The target is the SCP2 domain-containing protein of Halobacillus yeomjeoni.

Target sequence: MVDFVYDWVTQVNDRNDLLPIWRERNLDLVLQTEHQSVNVAIDHSGVSLRPSQKDEAIFLKAPEDIIEELLRGEKKLTSISSNNCHIEGAYNHILFVESLLFLSSK

Starting nanobody, numbered sequentially along its chain: QVQLQESGGGLVQAGESLRLSCAASGGTSSIDILGWFRQAPGKEREFVASILTRLGTPYAMDFVKGRFTISRDNSKNTLYLQMNSLKPEDTAVYYCAAQGYLGNPKREEFYDYWGQGTQVTVSS

In silico complex, binder last:
Amino acid sequence: MVDFVYDWVTQVNDRNDLLPIWRERNLDLVLQTEHQSVNVAIDHSGVSLRPSQKDEAIFLKAPEDIIEELLRGEKKLTSISSNNCHIEGAYNHILFVESLLFLSSK
Amino acid sequence: QVQLQESGGGLVQAGESLRLSCAASGGTSSIDILGWFRQAPGKEREFVASILTRLGTPYAMDFVKGRFTISRDNSKNTLYLQMNSLKPEDTAVYYCAAQGYLGNPKREEFYDYWGQGTQVTVSS
């Protein structure tokens, strides 16, 4: 899991066109499998793997291959069956994360 | 604690080459990015180039692309900046820096460790 999250963070931070999307956001995206958890911090400066201190978080629990497909933009977050992906968080943050995942793949 | 020490700065003529080195010590296995910044007199410090330690992937800003090459010697824990075709506008103090956690390579606020800097002066 860590390898493709590492690649995704690098890709997103290289995209100047994504800066307006996250400029006013300040949240964590916690990616979880049965055995691993990775925190992705999102703020106006970019995306990082720093340990979280943010009050608002999105939790995404799924098999590793599903998380990889999402990060590669091969599937939209809202198009994955709830049997294969569990997501928790404020609805507006969930929509923001879906937009980020989709746009970062282009 | 990670410590960074630059060397290899000096005075050169326009068109010449110079190689900067940065020795990294003190827990370097926890470093995700190594990079070079520079600060010209009266200007803000600016990002020059970086390398991902995991994959060795280099990245450099357009104003130095094709002229500067970043590289790393893992056996010596040494980061290099090869600077070719130097111009007077490359005159600056060059800093080695490191991110403990992967973040935006172009933003100073993601770099946790900094060297003292080495002066590069390019005369016409």

Every structure and every verdict on binding here is computed, not measured.

What happens when the binder's CDR3 takes the substitution R to H at position 107?

Result: The calculation favors this variant, and it becomes the parent. R107 rests against S45 in a target loop, whereas histidine only grazes that serine, and the binder's F110 gains contact with the target's G46. The long, charged arginine has no salt bridge to lose, so a shorter side chain may simply let CDR3 settle more comfortably.

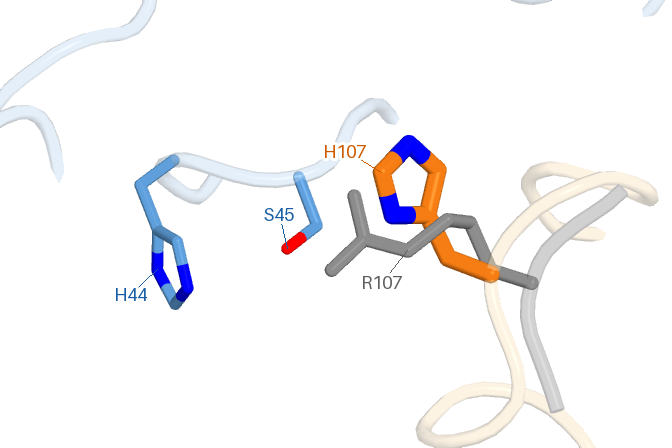
R to H at position 107 beside the target's H44 and S45, with the old side chain gray, the new one orange and target residues blue. These views use one predicted model apiece and draw its polar contacts as dashes; the text follows the consensus of the predictions, so the two can differ.

How does the design respond to F to W at position 110, also in CDR3?

Result: Tryptophan is strongly disfavored by the calculation. In the parent, F110 lies against the target's S45, G46 and S48 and has a backbone hydrogen bond to R50. The variant cannot be placed on the target with confidence, perhaps because the larger ring system lacks room where this loop meets the strand.

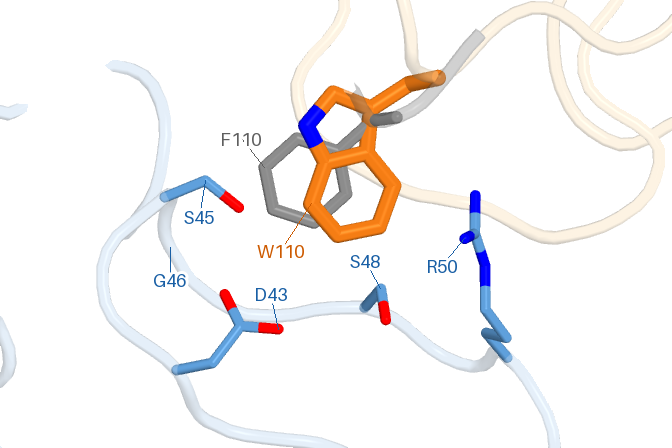
F to W at position 110, with the target's S45, G46, S48 and R50.

What follows from pairing Y to M at position 101 with N to S at position 104 in CDR3?

Result: The calculation strongly disfavors the pair. Y101 normally covers the target's L49, R50 and P51, while N104 touches N13 and hydrogen-bonds to the backbone of S45. With the flat ring gone and the polar side chain shortened, no reliable complex emerges. Either substitution, or both, could be responsible.

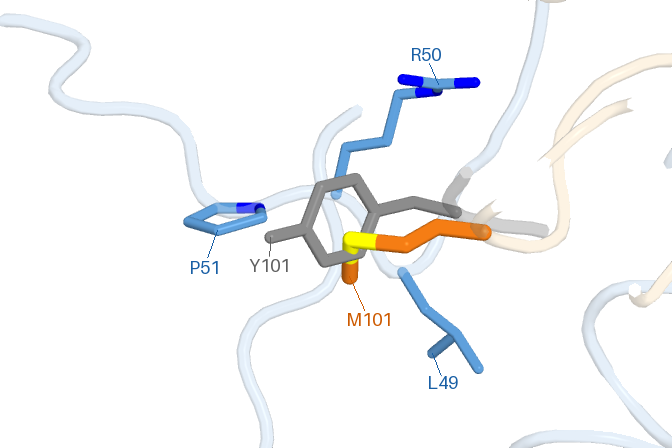
Y to M at position 101, with the target's L49, R50 and P51.

What is the effect of L to F at position 102 in CDR3?

Result: This variant is disfavored by a wide margin. L102 nestles among the target's helical Y6 and V9 and its strand residue L49, with a hydrogen bond joining its backbone to that of L49. Phenylalanine keeps all this and reaches T10, while the binder's D32 loses touch with Y6. The contacts do not explain so large a drop, though a rigid ring may fit this hydrophobic spot less well than branched leucine.

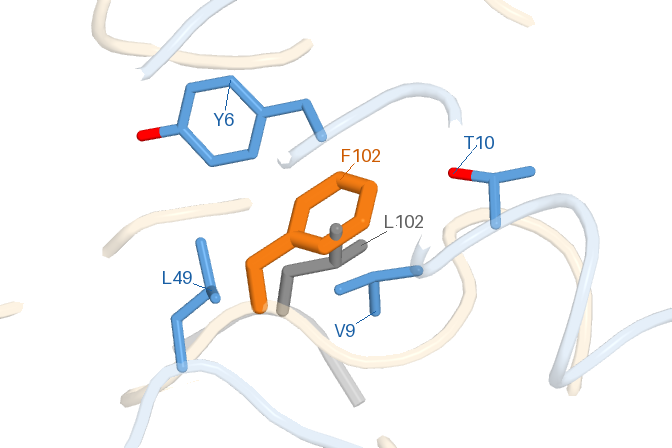
L to F at position 102, among the target's Y6, V9, T10 and L49.

In CDR2, what comes of L to K at position 55?

Result: Lysine is favored by the calculation, and this variant is the new parent. Leucine only brushes D7 on the target's helix, but lysine forms a salt bridge with it. Placing a positive charge beside this acidic residue probably accounts for the gain, which comes even though the binder's D32 loses its contact with Y6.

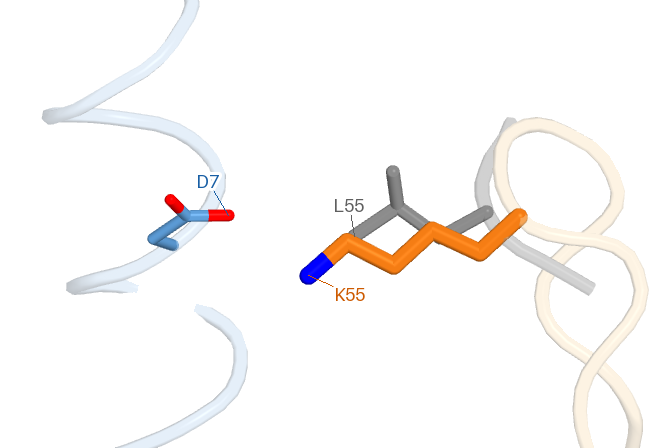
L to K at position 55, next to the target's D7.

How does CDR3 fare with N to Y at position 104?

Result: The calculation comes down heavily against it. Asparagine links two parts of the target, touching N13 in the helix and hydrogen-bonding to the backbone of S45 in the loop. With tyrosine, the predicted arrangement of the complex becomes uncertain. A bulky ring probably cannot reproduce the small amide's fit and bonding geometry.

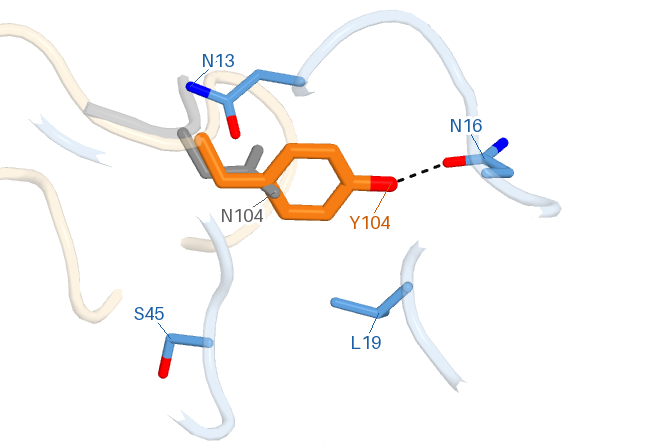
N to Y at position 104, with the target's N13, N16, L19 and S45.

What if CDR3 carries both Y to G at position 101 and L to F at position 102?

Result: Together they are strongly disfavored, and the model yields no trustworthy placement. Glycine removes the ring that covers the target's L49, R50 and P51, while phenylalanine replaces the leucine lodged against Y6, V9, T10 and L49. F102 alone is already costly but still has a defined interface, which suggests that losing Y101 adds further damage.

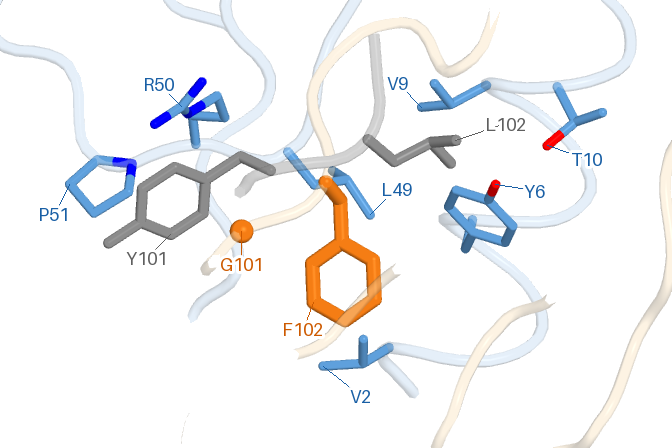
Y to G at position 101 and L to F at position 102, with the target's Y6, V9, T10, L49, R50 and P51.

Farther along CDR3, what does E to W at position 109 do?

Result: The calculation disfavors it. Glutamate hydrogen-bonds to the target's S45, whereas tryptophan leans on H44 and has a backbone hydrogen bond to R50. The binder's K106 gains a salt bridge with D14 and its H107 a hydrogen bond to S45, but in CDR2, L52 loses the target's Y6 and Y59 loses T10. The large ring may shift the whole binder, at a net cost.

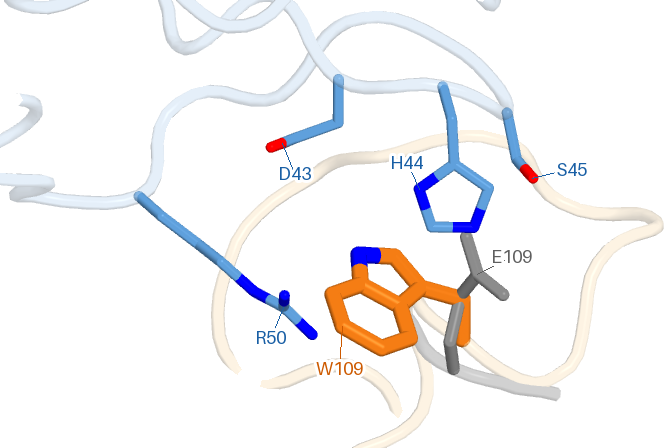
E to W at position 109, with the target's H44, S45 and R50.

What is predicted for L to P at position 102 combined with N to D at position 104?

Result: This CDR3 variant is sharply disfavored, and its position on the target is left unresolved. Proline has no backbone NH and restricts the chain's shape, which could upset L102's backbone pairing with the target's L49. Aspartate lacks the amide donor that N104 can offer the backbone of S45. Both are plausible causes, and this variant cannot separate them.

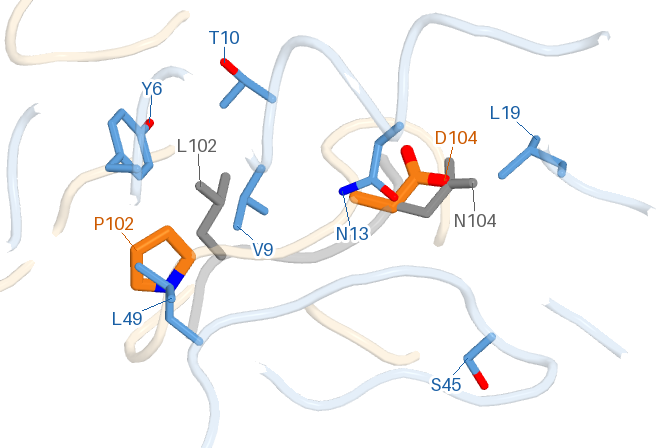
L to P at position 102 and N to D at position 104, with the target's Y6, V9, N13, S45 and L49.

How do P to I at position 105 and D to G at position 112 perform together in CDR3?

Result: The calculation disfavors them strongly. P105 only skims the target's N13, while D112 forms a salt bridge with R50, and neither replacement keeps a stable contact. The binder's D32 and K106 gain interactions with Y6 and D14, respectively, but its L52, Y59 and N104 give up interactions with T10 or S45. The missing charge pair and a looser loop could each contribute.

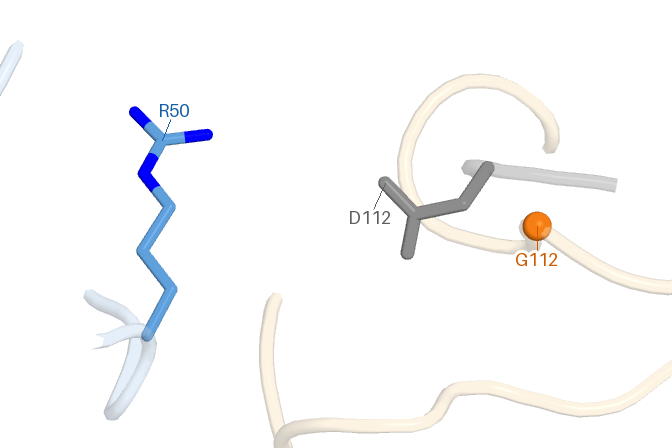
D to G at position 112, near the target's R50.

What happens with G to R at position 103 in CDR3?

Result: Arginine is heavily disfavored by the calculation. Glycine's backbone hydrogen-bonds to the target's N13, and arginine loses that bond and lies against S45 instead. Some new contacts appear, including a hydrogen bond from the binder's N104 to the backbone of N13, but its Y101 loses L49, and its L52 and L102 lose Y6. The loop may need glycine's small size or flexibility to sit closely here.

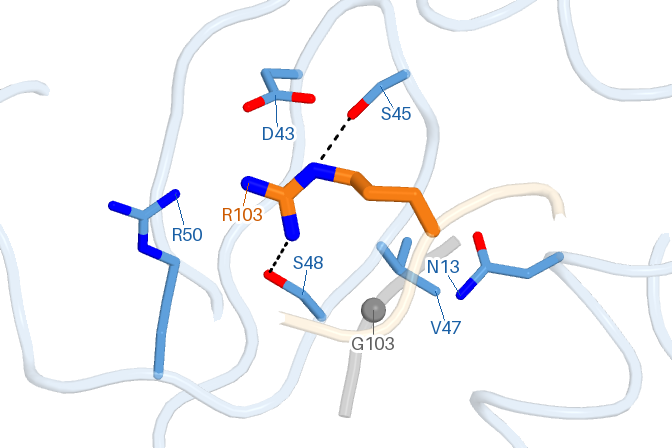
G to R at position 103, with the target's N13, S45, V47 and S48.

Taken alone, how does D to S at position 112 fare?

Result: It is disfavored by the calculation. Short, neutral serine cannot replace aspartate's salt bridge with the target's R50 and makes no lasting contact. The backbone hydrogen bond between the binder's F110 and R50 also disappears, suggesting that the acidic side chain helps hold this end of CDR3 against the strand.

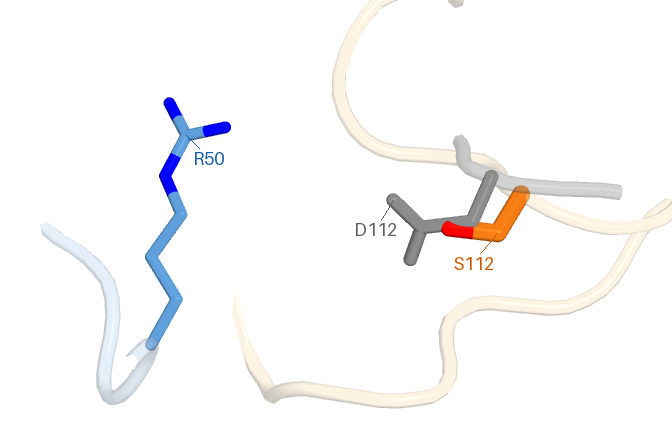
D to S at position 112, near the target's R50.

Back in CDR2, what is the effect of R to M at position 54?

Result: The calculation disfavors methionine. R54 lies along the target's D3 and Y6 and forms a salt bridge with D3. Methionine keeps only the Y6 contact, and the binder's L52 slips away from that tyrosine. The lost charge pairing is a likely cause.

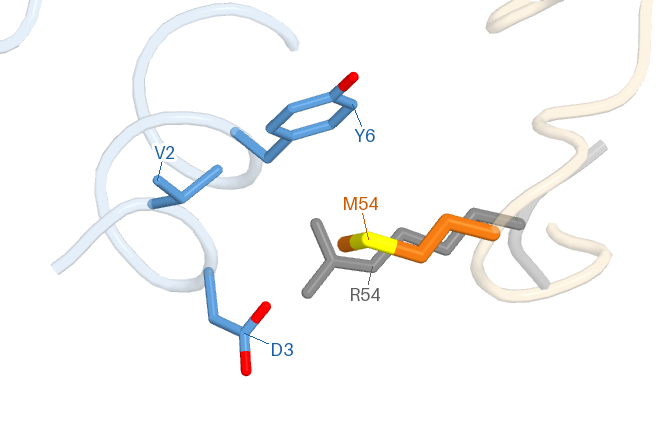
R to M at position 54, with the target's V2, D3 and Y6.

And what about R to K at position 54?

Result: The calculation has no real preference, so the parent keeps arginine. Lysine preserves both the salt bridge with the target's D3 and the contact with Y6. The binder's L52 again loses Y6, this time without evident cost, which points to the missing positive charge as methionine's problem.

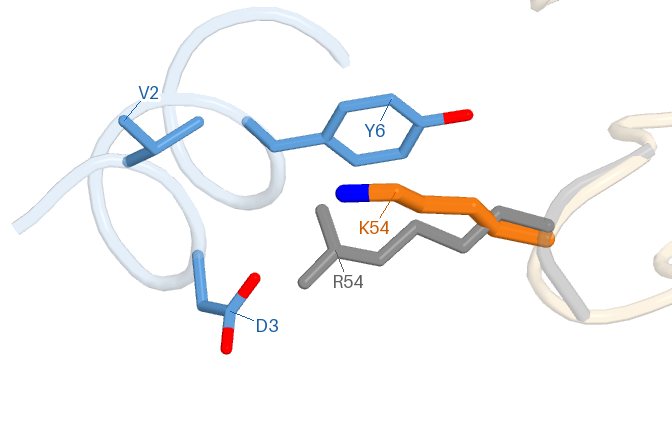
R to K at position 54, with the target's V2, D3 and Y6.

What follows from Y to V at position 59, also in CDR2?

Result: Valine is neither favored nor disfavored, and the parent stays. Y59 touches the target's T10 and hydrogen-bonds to its backbone, while the shorter valine has no consistent partner. The binder's L52 loses Y6 and its L102 loses T10, though its D32 regains Y6. The tyrosine's contacts appear to be dispensable.

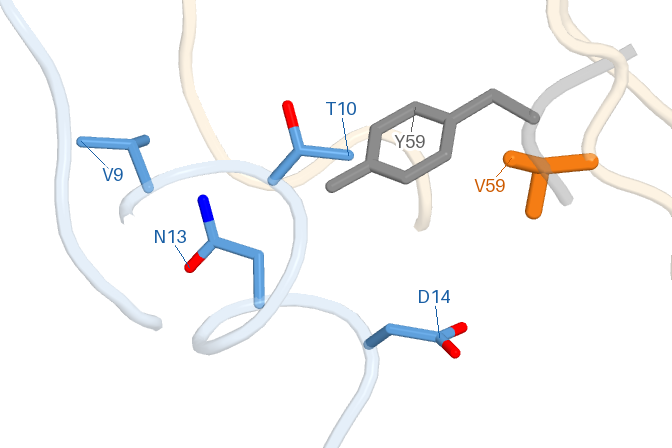
Y to V at position 59, with the target's V9, T10, N13 and D14.

What happens when D to E at position 32 in CDR1 accompanies F to P at position 110 in CDR3?

Result: The pair is favored by the calculation and is carried forward as the parent. Either acid at position 32 only grazes the target's Y6. Proline gives up phenylalanine's packing and backbone hydrogen bond, just brushing S45 and R50. The binder's K55 gains contact with Y6 and its K106 a hydrogen bond to N16, while its L52 loses Y6 and its E109 loses the bond to S45. Proline might steady the loop, but the contacts offer no clear explanation, and neither substitution can be credited alone.

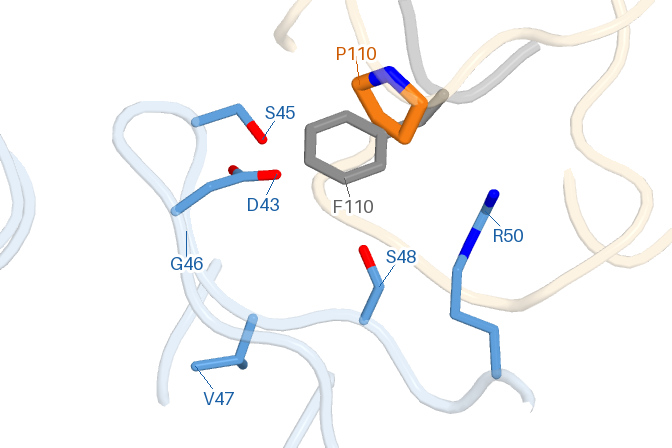
F to P at position 110, with the target's S45, G46, S48 and R50.

How does CDR3 respond to G to Q at position 103 together with K to H at position 106?

Result: The calculation strongly disfavors this variant. Glutamine retains glycine's backbone hydrogen bond to the target's N13 and adds contact with S48. Histidine keeps lysine's hydrogen bond to N16, but merely touches D14 where lysine forms a salt bridge. Weaker charge pairing may contribute, as may bulk at position 103, in line with the arginine variant there.

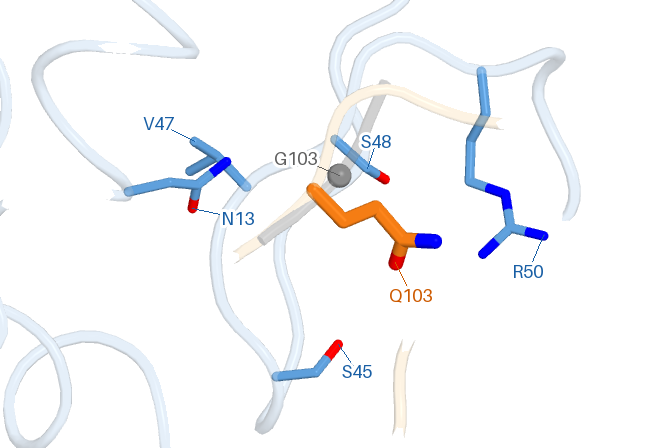
G to Q at position 103, with the target's N13, S45, V47 and S48.

In CDR1, what does S to L at position 29 do?

Result: The calculation is essentially indifferent, and serine stays. Neither residue holds a contact with the target, so the added hydrophobic surface apparently has nothing to lie against.

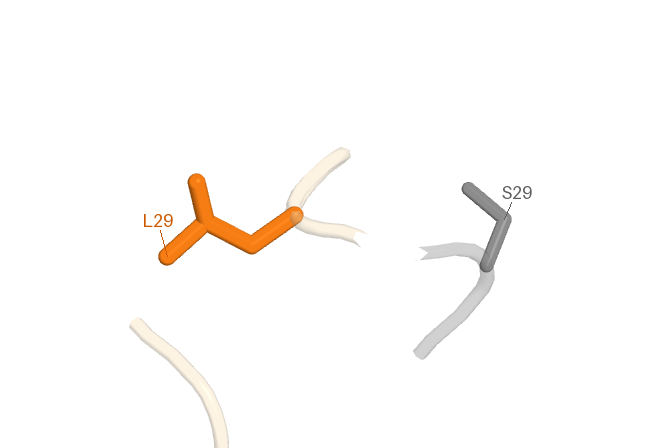
S to L at position 29, with the old binder overlaid on the new pose and no target residue near enough to draw.

What is predicted for I to V at position 33 in CDR1 with H to S at position 107 in CDR3?

Result: This variant is about level with the parent and is not kept. Position 33 has no stable target contact with either side chain. H107 rests against the target's L19 and S45, while serine loses L19, keeps S45 and adds a hydrogen bond to its backbone. That exchange may roughly balance out, though the two substitutions are not tested separately.

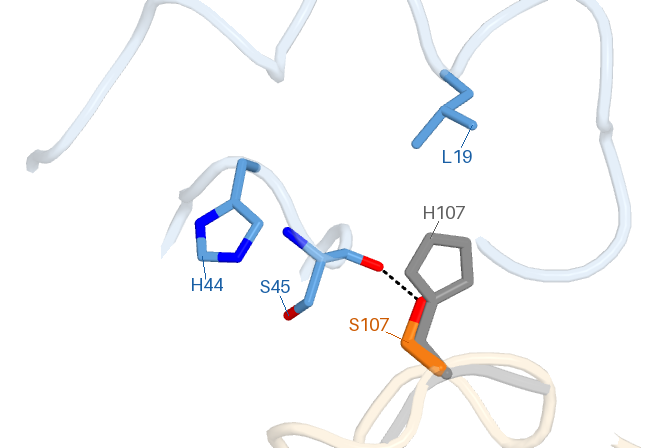
H to S at position 107, with the target's L19, H44 and S45.

The best design overall carries D to E at position 32, L to K at position 55, R to H at position 107 and F to P at position 110. The calculation favors it greatly over the starting nanobody, and its interface is predicted with confidence.

Final sequence: QVQLQESGGGLVQAGESLRLSCAASGGTSSIEILGWFRQAPGKEREFVASILTRKGTPYAMDFVKGRFTISRDNSKNTLYLQMNSLKPEDTAVYYCAAQGYLGNPKHEEPYDYWGQGTQVTVSS

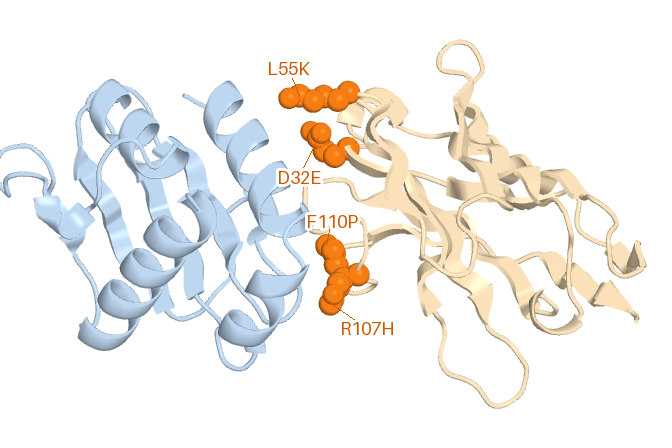
The whole final complex, with the target pale blue, the binder pale orange and the side chains that differ from the start as orange spheres.

Against this target, the predictions favor a CDR3 that fits closely between the helix and the strand. Its center is the binder's L102, a branched hydrophobic residue that meets the target's Y6, V9, T10 and L49 and pairs with the backbone of L49. Beside it, the predictions favor glycine at position 103 against N13, and the small amide of N104 linking N13 to S45. The ring of Y101 over the target's R50 and P51 also looks worth keeping, although it is only ever replaced alongside another residue.

Around this core, the predictions favor complementary charges: the binder's K55 opposite the target's D7, its D112 opposite R50 and, on less direct evidence, its K106 opposite D14. Arginine or lysine suits position 54 near the target's D3, although in the final model R54 retains only its contact with Y6. Histidine is preferred to arginine at position 107, and glutamate to tryptophan at position 109 beside the target's H44. Proline at position 110 is favored in combination with E32, while positions 29, 33 and 59 tolerate the substitutions tried.

What the predictions advise against is removing the charge at position 54 or 112, or adding bulk at position 102, 103, 104, 109 or 110, even when a larger side chain reaches more of the target.